# Editing a nanobody against a Photorhabdus gp18 domain protein

The target is the cyanophage baseplate Pam3 plug gp18 domain-containing protein from Photorhabdus.

Target sequence: MAGIVEIPLSPINQQFDVQLDGINYKMKLIWRDIAGWILDIMTSDSEPIVTGLPLIFGANLLEQYRHLGFNGSLIFYGDINQEKPLRSNLGEEDKLYFITN

Starting nanobody, numbered sequentially along the chain: QWQLVESGGGLVQAGGSLRLSCTASGFTEEINIMGWYRQTAGNEREWVALIFKGGGTEYADSVKGRFTISRDNAKNTVYLQMNSLKPEDTAVYYCTALARNPATGQYRQYWGQGTPVTVSS

Backbone model:
Amino acid sequence: MAGIVEIPLSPINQQFDVQLDGINYKMKLIWRDIAGWILDIMTSDSEPIVTGLPLIFGANLLEQYRHLGFNGSLIFYGDINQEKPLRSNLGEEDKLYFITN
Amino acid sequence: QWQLVESGGGLVQAGGSLRLSCTASGFTEEINIMGWYRQTAGNEREWVALIFKGGGTEYADSVKGRFTISRDNAKNTVYLQMNSLKPEDTAVYYCTALARNPATGQYRQYWGQGTPVTVSS
Repeated sequence: MAGIVEIPLSPINQQFDVQLDGINYKMKLIWRDIAGWILDIMTSDSEPIVTGLPLIFGANLLEQYRHLGFNGSLIFYGDINQEKPLRSNLGEEDKLYFITN
Repeated sequence: QWQLVESGGGLVQAGGSLRLSCTASGFTEEINIMGWYRQTAGNEREWVALIFKGGGTEYADSVKGRFTISRDNAKNTVYLQMNSLKPEDTAVYYCTALARNPATGQYRQYWGQGTPVTVSS
């Protein structure tokens, strides 16, 4: 089913369950001082799928992982005047979207 | 009450151009994304082009370099300029908006009625 969803985030280290295109995953976000926000995606049983994804603006974060069966694009977008995301903007100005085909 | 009103579809020869428009009105929620999907007969809708709050744009690979999405904030209108059209661009084009209630964080995706585009060879 075609659609756009926002994955709600807060500017804290977090782990949560999320459903993308009907499939349940876990996501983990950790702030690292130099690298910024880092995303891991896991199965519902916490088996790793993709680890160490930096949240960067304006690109499909899953571009290199199309073979893993994601039916959509994961796009992080926020304040276009910032060269890199600020810690405090996560889930506020800076938002994560899943765009299904 | 909310509306997404599309215009600009029609019949065009291959290599030609069309410009689609979509005007949003009556939304009480914050619109975070507007854009276009399209649907060919017998297939699911597929995304074409999106424009984000703040002006960023994204395009499906099949239309990059040929289509351009833009916004006129004064008119609350999004445009899709479609150049170098091919017969495979024939589809019903749907305007869409993703809006978020800022008090609750809940989102909802809205759809227009669709505007048909036919590209003849």

All structures here are predictions, and every effect on binding is computed from them rather than measured.

Variant 1. The edits G54->L and L98->R rank lower than the starting design, which stays the current lead. Binder G54 in CDR2 only grazes target I80, while L98 in CDR3 rests against target I4 and Y97. The variant has no reliable predicted pose. A charge on that hydrophobic patch is a likely problem, though the lost glycine could also matter.

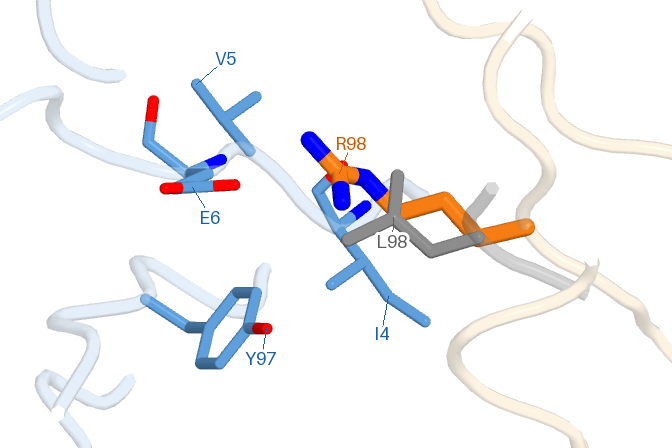
Binder L98->R near target I4, E6 and Y97, with the old side chain gray, the new one orange and target residues blue. Only one of the repeated predictions is pictured each time, with dashes for its possible hydrogen bonds; the description keeps to bonds found in a majority of the models.

Variant 2. Combining E58->D with L98->W is predicted to be deleterious, and the nanobody can no longer be placed with confidence. The shorter aspartate may lose binder E58's contact with target I75, or tryptophan may be too bulky for the leucine's place on target I4 and Y97.

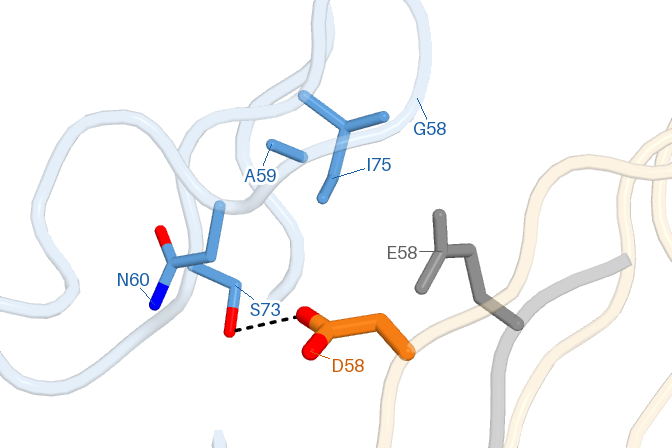
Binder E58->D beside target G58, N60 and I75.

Variant 3. With L50->F and F52->R in CDR2, the design ranks lower. In the current lead, L50 lies against target I4 and I99, and F52 covers target I75, Y77 and Y97. No convincing complex emerges, perhaps because one edit crowds this surface or because the other replaces a ring with a charge.

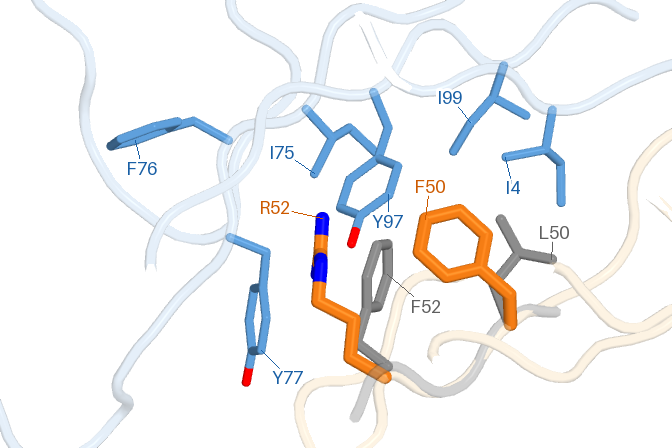
Binder L50->F and F52->R, overlaid on the earlier pose, with target I4, I75, Y77, Y97 and I99.

Variant 4. L50->K alone is predicted to be deleterious and leaves the binding mode uncertain. Target I4 and I99, which the leucine touches, offer nothing to offset a lysine's charge, so this position appears to need a nonpolar side chain.

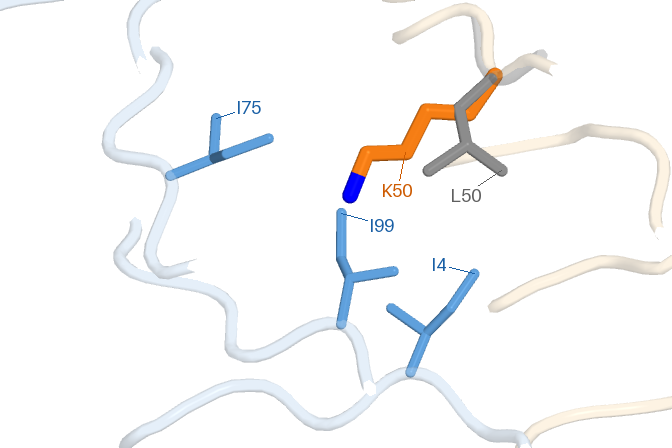
Binder L50->K, overlaid on the earlier pose, with target I4, I75 and I99.

Variant 5. F52->V together with R100->S ranks lower, with no dependable pose. Serine removes a positive CDR3 charge from beside target K95, which might seem helpful. But valine probably covers far less of target I75, Y77 and Y97 than phenylalanine does. The two effects cannot be separated.

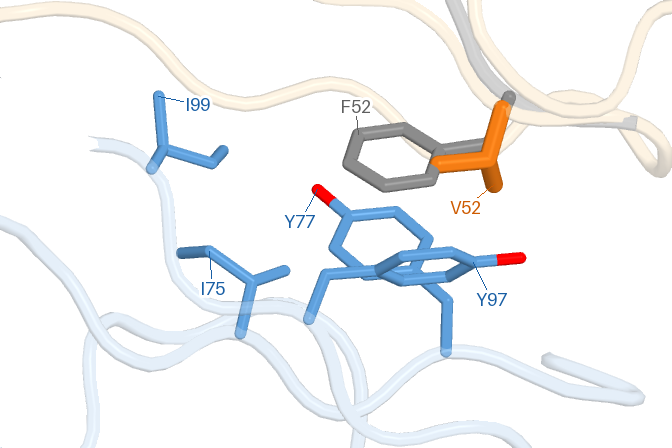
Binder F52->V facing target I75, Y77 and Y97.

Variant 6. E58->N is predicted to be neutral and is not kept. This CDR2 position still touches target I75, and the new amide adds a hydrogen bond to the backbone of target G58. That bond alone seems insufficient to improve the design.

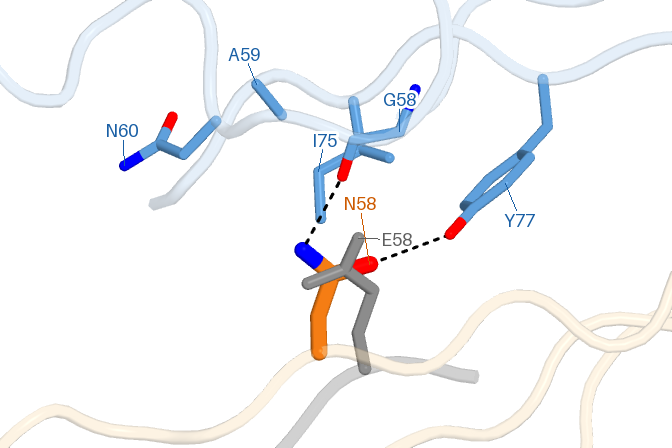
Binder E58->N near target G58, I75 and Y77.

Variant 7. The pair G56->D and Y107->M ranks lower. Binder G56 only brushes target Y77, as binder Y107 does target E6, yet the variant finds no trustworthy pose. Such light contacts do not explain the loss.

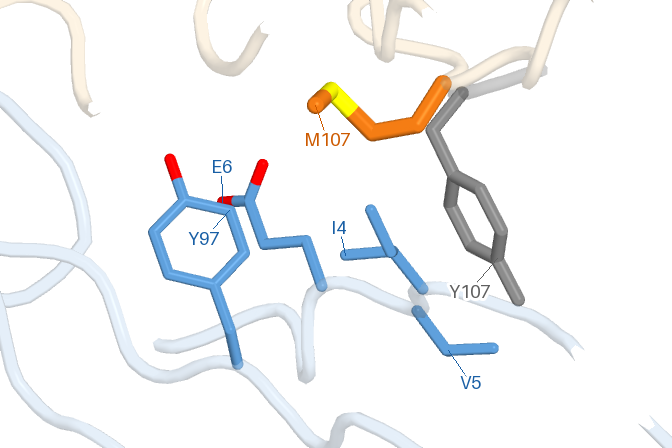
Binder Y107->M near target I4, V5, E6 and Y97.

Variant 8. Making Q109->Y in CDR3 is predicted to be deleterious. The glutamine lies along target G3 and I4 and hydrogen-bonds to the I4 backbone. With tyrosine the placement becomes unreliable, plausibly because a rigid ring cannot reproduce the slender amide's bond.

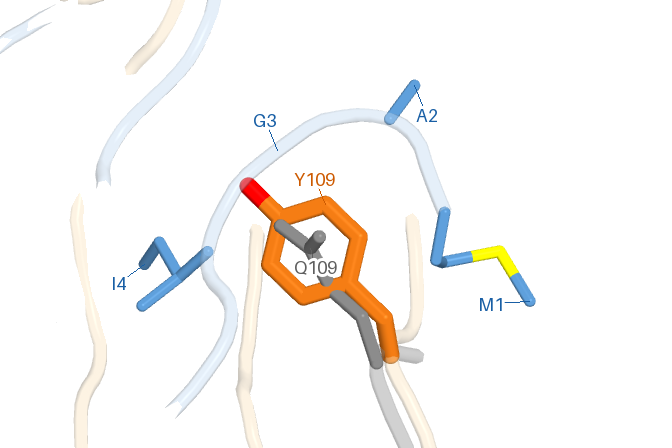
Binder Q109->Y beside target M1, A2, G3 and I4.

Variant 9. Y107->S ranks far higher and becomes the current lead. Where the CDR3 tyrosine hardly reaches target E6, serine hydrogen-bonds to it. Binder R100 also gains a hydrogen bond to the target G91 backbone and contact with target K95, while binder D61 loses its salt bridge to target R66. A small hydroxyl side chain may let the loop settle closer to the target.

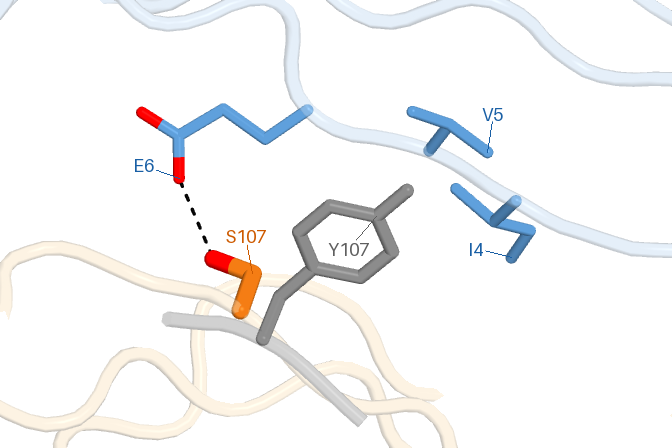
Binder Y107->S beside target I4, V5 and E6.

Variant 10. I33->V and A99->V are together predicted to be beneficial, and both carry forward. In CDR1, V33 keeps the isoleucine's contacts with target I4 and Y97, while binder position 99 has no lasting target contact before or after. Binder F52 takes over from L50 in touching target I4, suggesting a subtle repacking that either edit could cause.

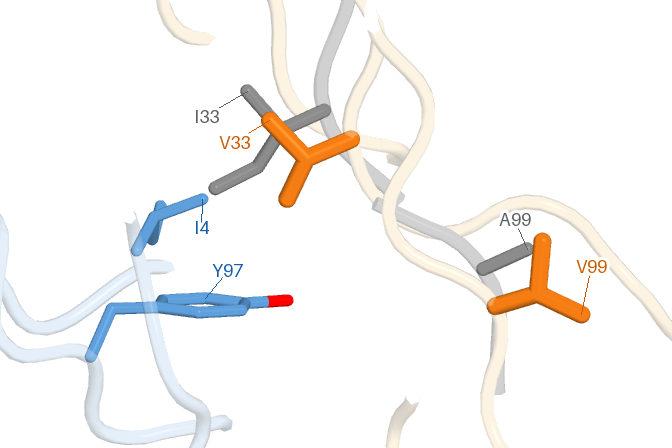
Binder I33->V and A99->V with target I4 and Y97.

Variant 11. G54->K ranks far lower. In the current lead, the glycine forms a backbone-to-backbone hydrogen bond with target I80. Lysine trades that for contact with target G78 and D79 and a salt bridge to target E93, and binder F52 loses touch with target I4. Glycine may permit a loop shape worth more than the new charge pair, which would also fit variant 1.

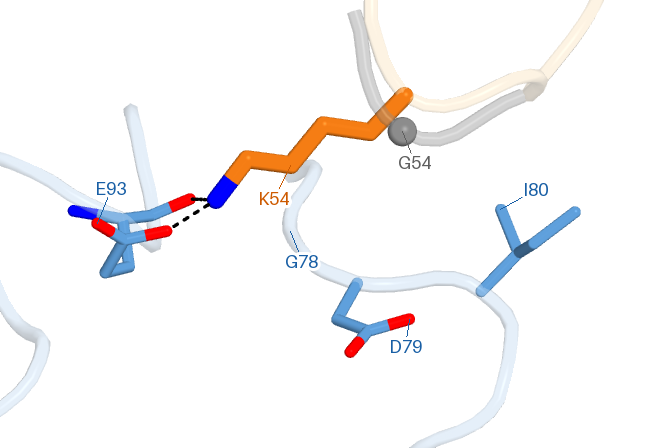
Binder G54->K among target G78, D79, I80 and E93.

Variant 12. Pairing G55->V with G105->W is predicted to be deleterious. Binder V55 firms up a faint contact with target I80, and position 105 goes from skimming target P8 to leaning on target E92. Binder F52 gains target I75, but target Y77 loses a backbone hydrogen bond with binder T57 and packing from binder E58. The added bulk may shift CDR2 out of position.

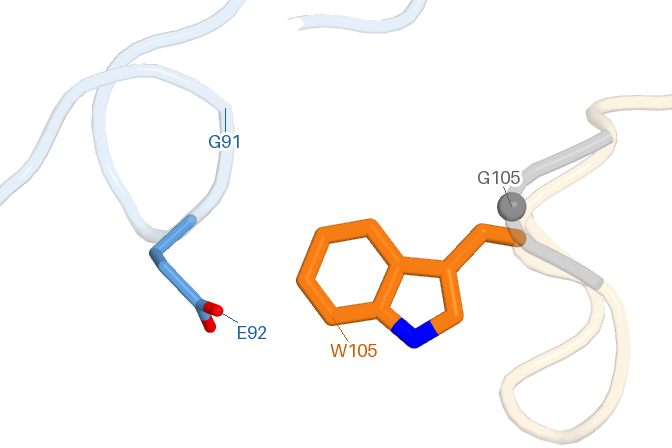
Binder G105->W next to target G91 and E92.

Variant 13. E58->Q with P102->R ranks higher, giving a new current lead. Glutamine keeps the contact with target I75 and the hydrogen bond to target Y77, gives up packing on that ring, and adds a bond to the target G58 backbone. Binder K53 now meets target D79 in a salt bridge. Binder position 102 makes no consistent contact either way, so glutamine is the likelier contributor, though it is not tested alone.

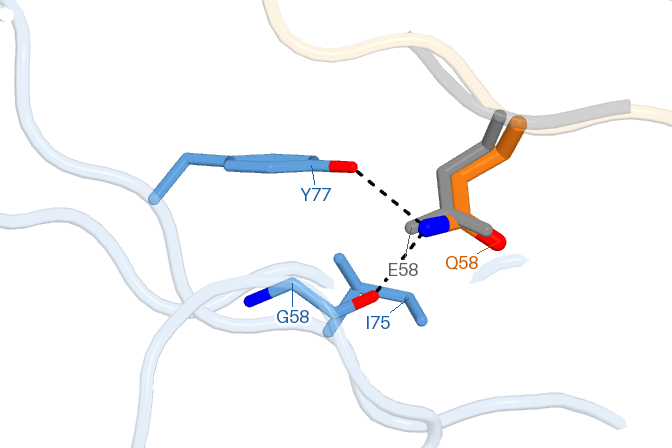
Binder E58->Q with target G58, I75 and Y77.

Variant 14. K53->R ranks about level with the current lead, so lysine stays. Arginine still touches target D79, but the salt bridge is gone and binder E30 brings a like charge near that aspartate. The design seems not to depend strongly on this bridge.

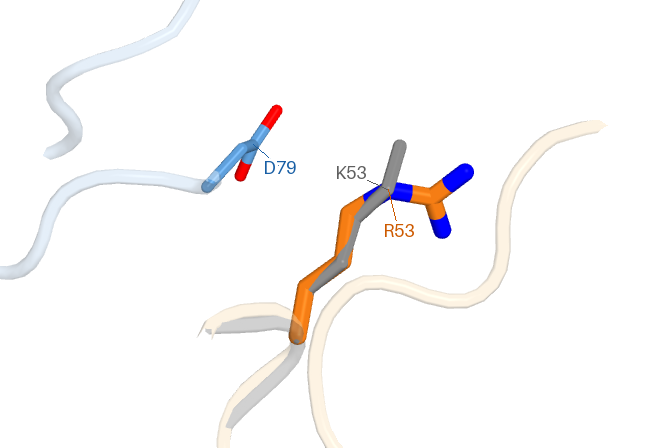
Binder K53->R beside target D79.

Variant 15. N32->L plus Q58->E is predicted to be strongly deleterious. Leucine keeps the asparagine's contact with target K95 and adds target Y97, while glutamate drops the bond to the target G58 backbone. Target I4 swaps binder partners, from V33 and F52 to Y37 and L50. Binder G54 bonds to target I80, and binder K53 stops packing against target D79. The interface appears to shift, and either edit could be responsible.

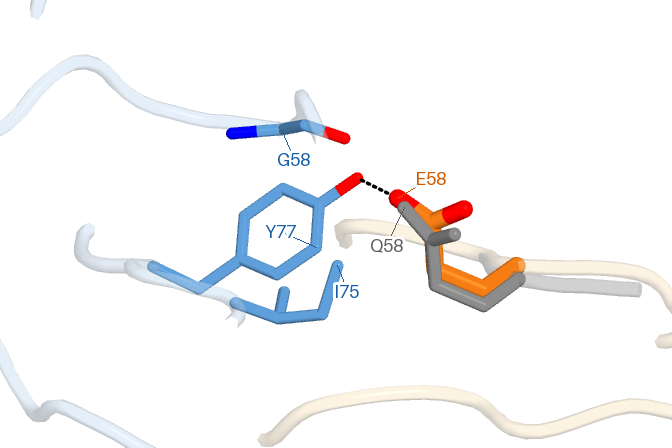
Binder Q58->E near target G58, I75 and Y77.

Variant 16. With V33->M and R100->K, the design ranks far lower. Binder R100 forms a salt bridge with target E6, bonds to the target G91 backbone and lies against target K95, whereas lysine merely grazes E6. Methionine keeps target I4 but loses Y97, and binder Y37 loses its bond to the target G3 backbone. Arginine's branched head probably links partners that lysine cannot, though methionine may share the blame.

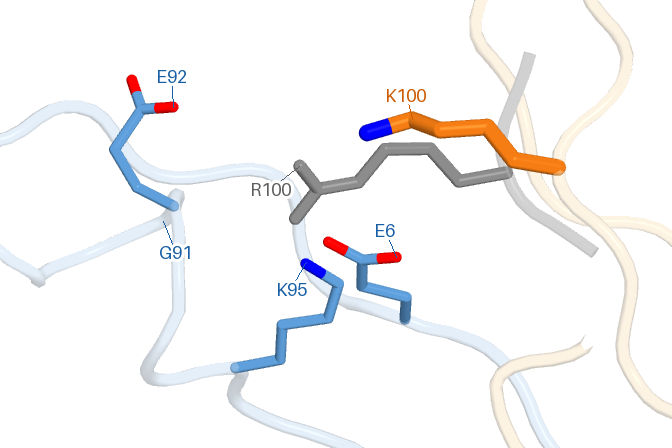
Binder R100->K among target E6, G91, E92 and K95.

Variant 17. Q58->E with Q106->K ranks lower, leaving the current lead unchanged. Glutamate again forfeits the bond to target G58, and K106 loses the glutamine's faint contact with target P8. Binder K53 parts from target D79, although binder G54 bonds to target I80 and binder R100 trades packing on target K95 for a salt bridge to target E92. Two setbacks involving Q58->E suggest a preference for glutamine without isolating it.

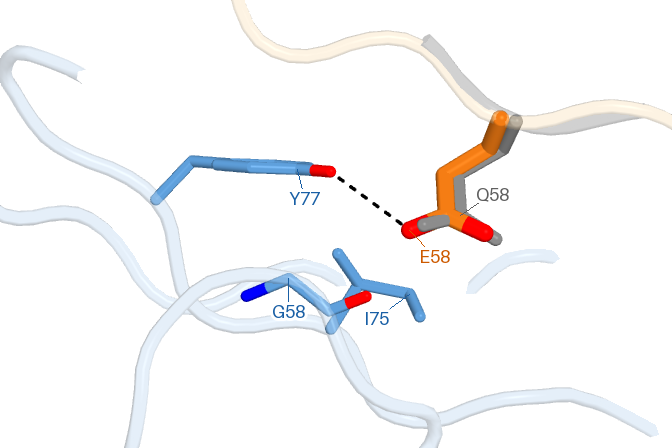
Binder Q58->E alongside target G58, I75 and Y77.

The best design comes from variant 13 and ranks far higher than the start. It carries I33->V, E58->Q, A99->V, P102->R and Y107->S, and its interface is predicted with confidence.

Final sequence: QWQLVESGGGLVQAGGSLRLSCTASGFTEEINVMGWYRQTAGNEREWVALIFKGGGTQYADSVKGRFTISRDNAKNTVYLQMNSLKPEDTAVYYCTALVRNRATGQSRQYWGQGTPVTVSS

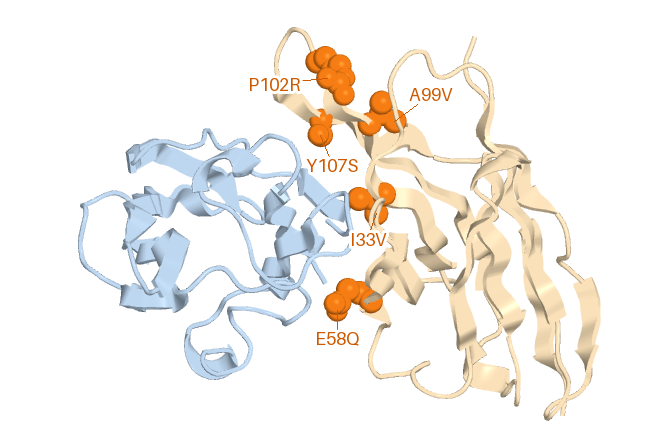
The final complex, with the target pale blue, the binder pale orange and side chains that differ from the start as orange spheres.

The predictions favor a closely fitted hydrophobic surface over the target's strand residues I4, Y77, Y97 and I99. Binder V33, W47, L50, F52 and L98 supply it, with modest aliphatic side chains at 33, 50 and 98 and an aromatic ring at 52.

Around that core, they favor well-placed polar groups. Binder Y37 and Q109 hydrogen-bond to the backbone near the target's N-terminus, while T57 and Q58 engage target Y77, and Q58 also reaches target G58. The clearest single gain is a small serine at binder position 107, which joins R100 in holding target E6.

The predictions argue against lysine at binder positions 50 and 54 and tyrosine at 109. Less directly, paired edits warn against extra bulk or charge in the core, replacing the other interface glycines, swapping out R100 or returning position 58 to glutamate. New contacts at the rim are expected to help little if they cost existing backbone hydrogen bonds.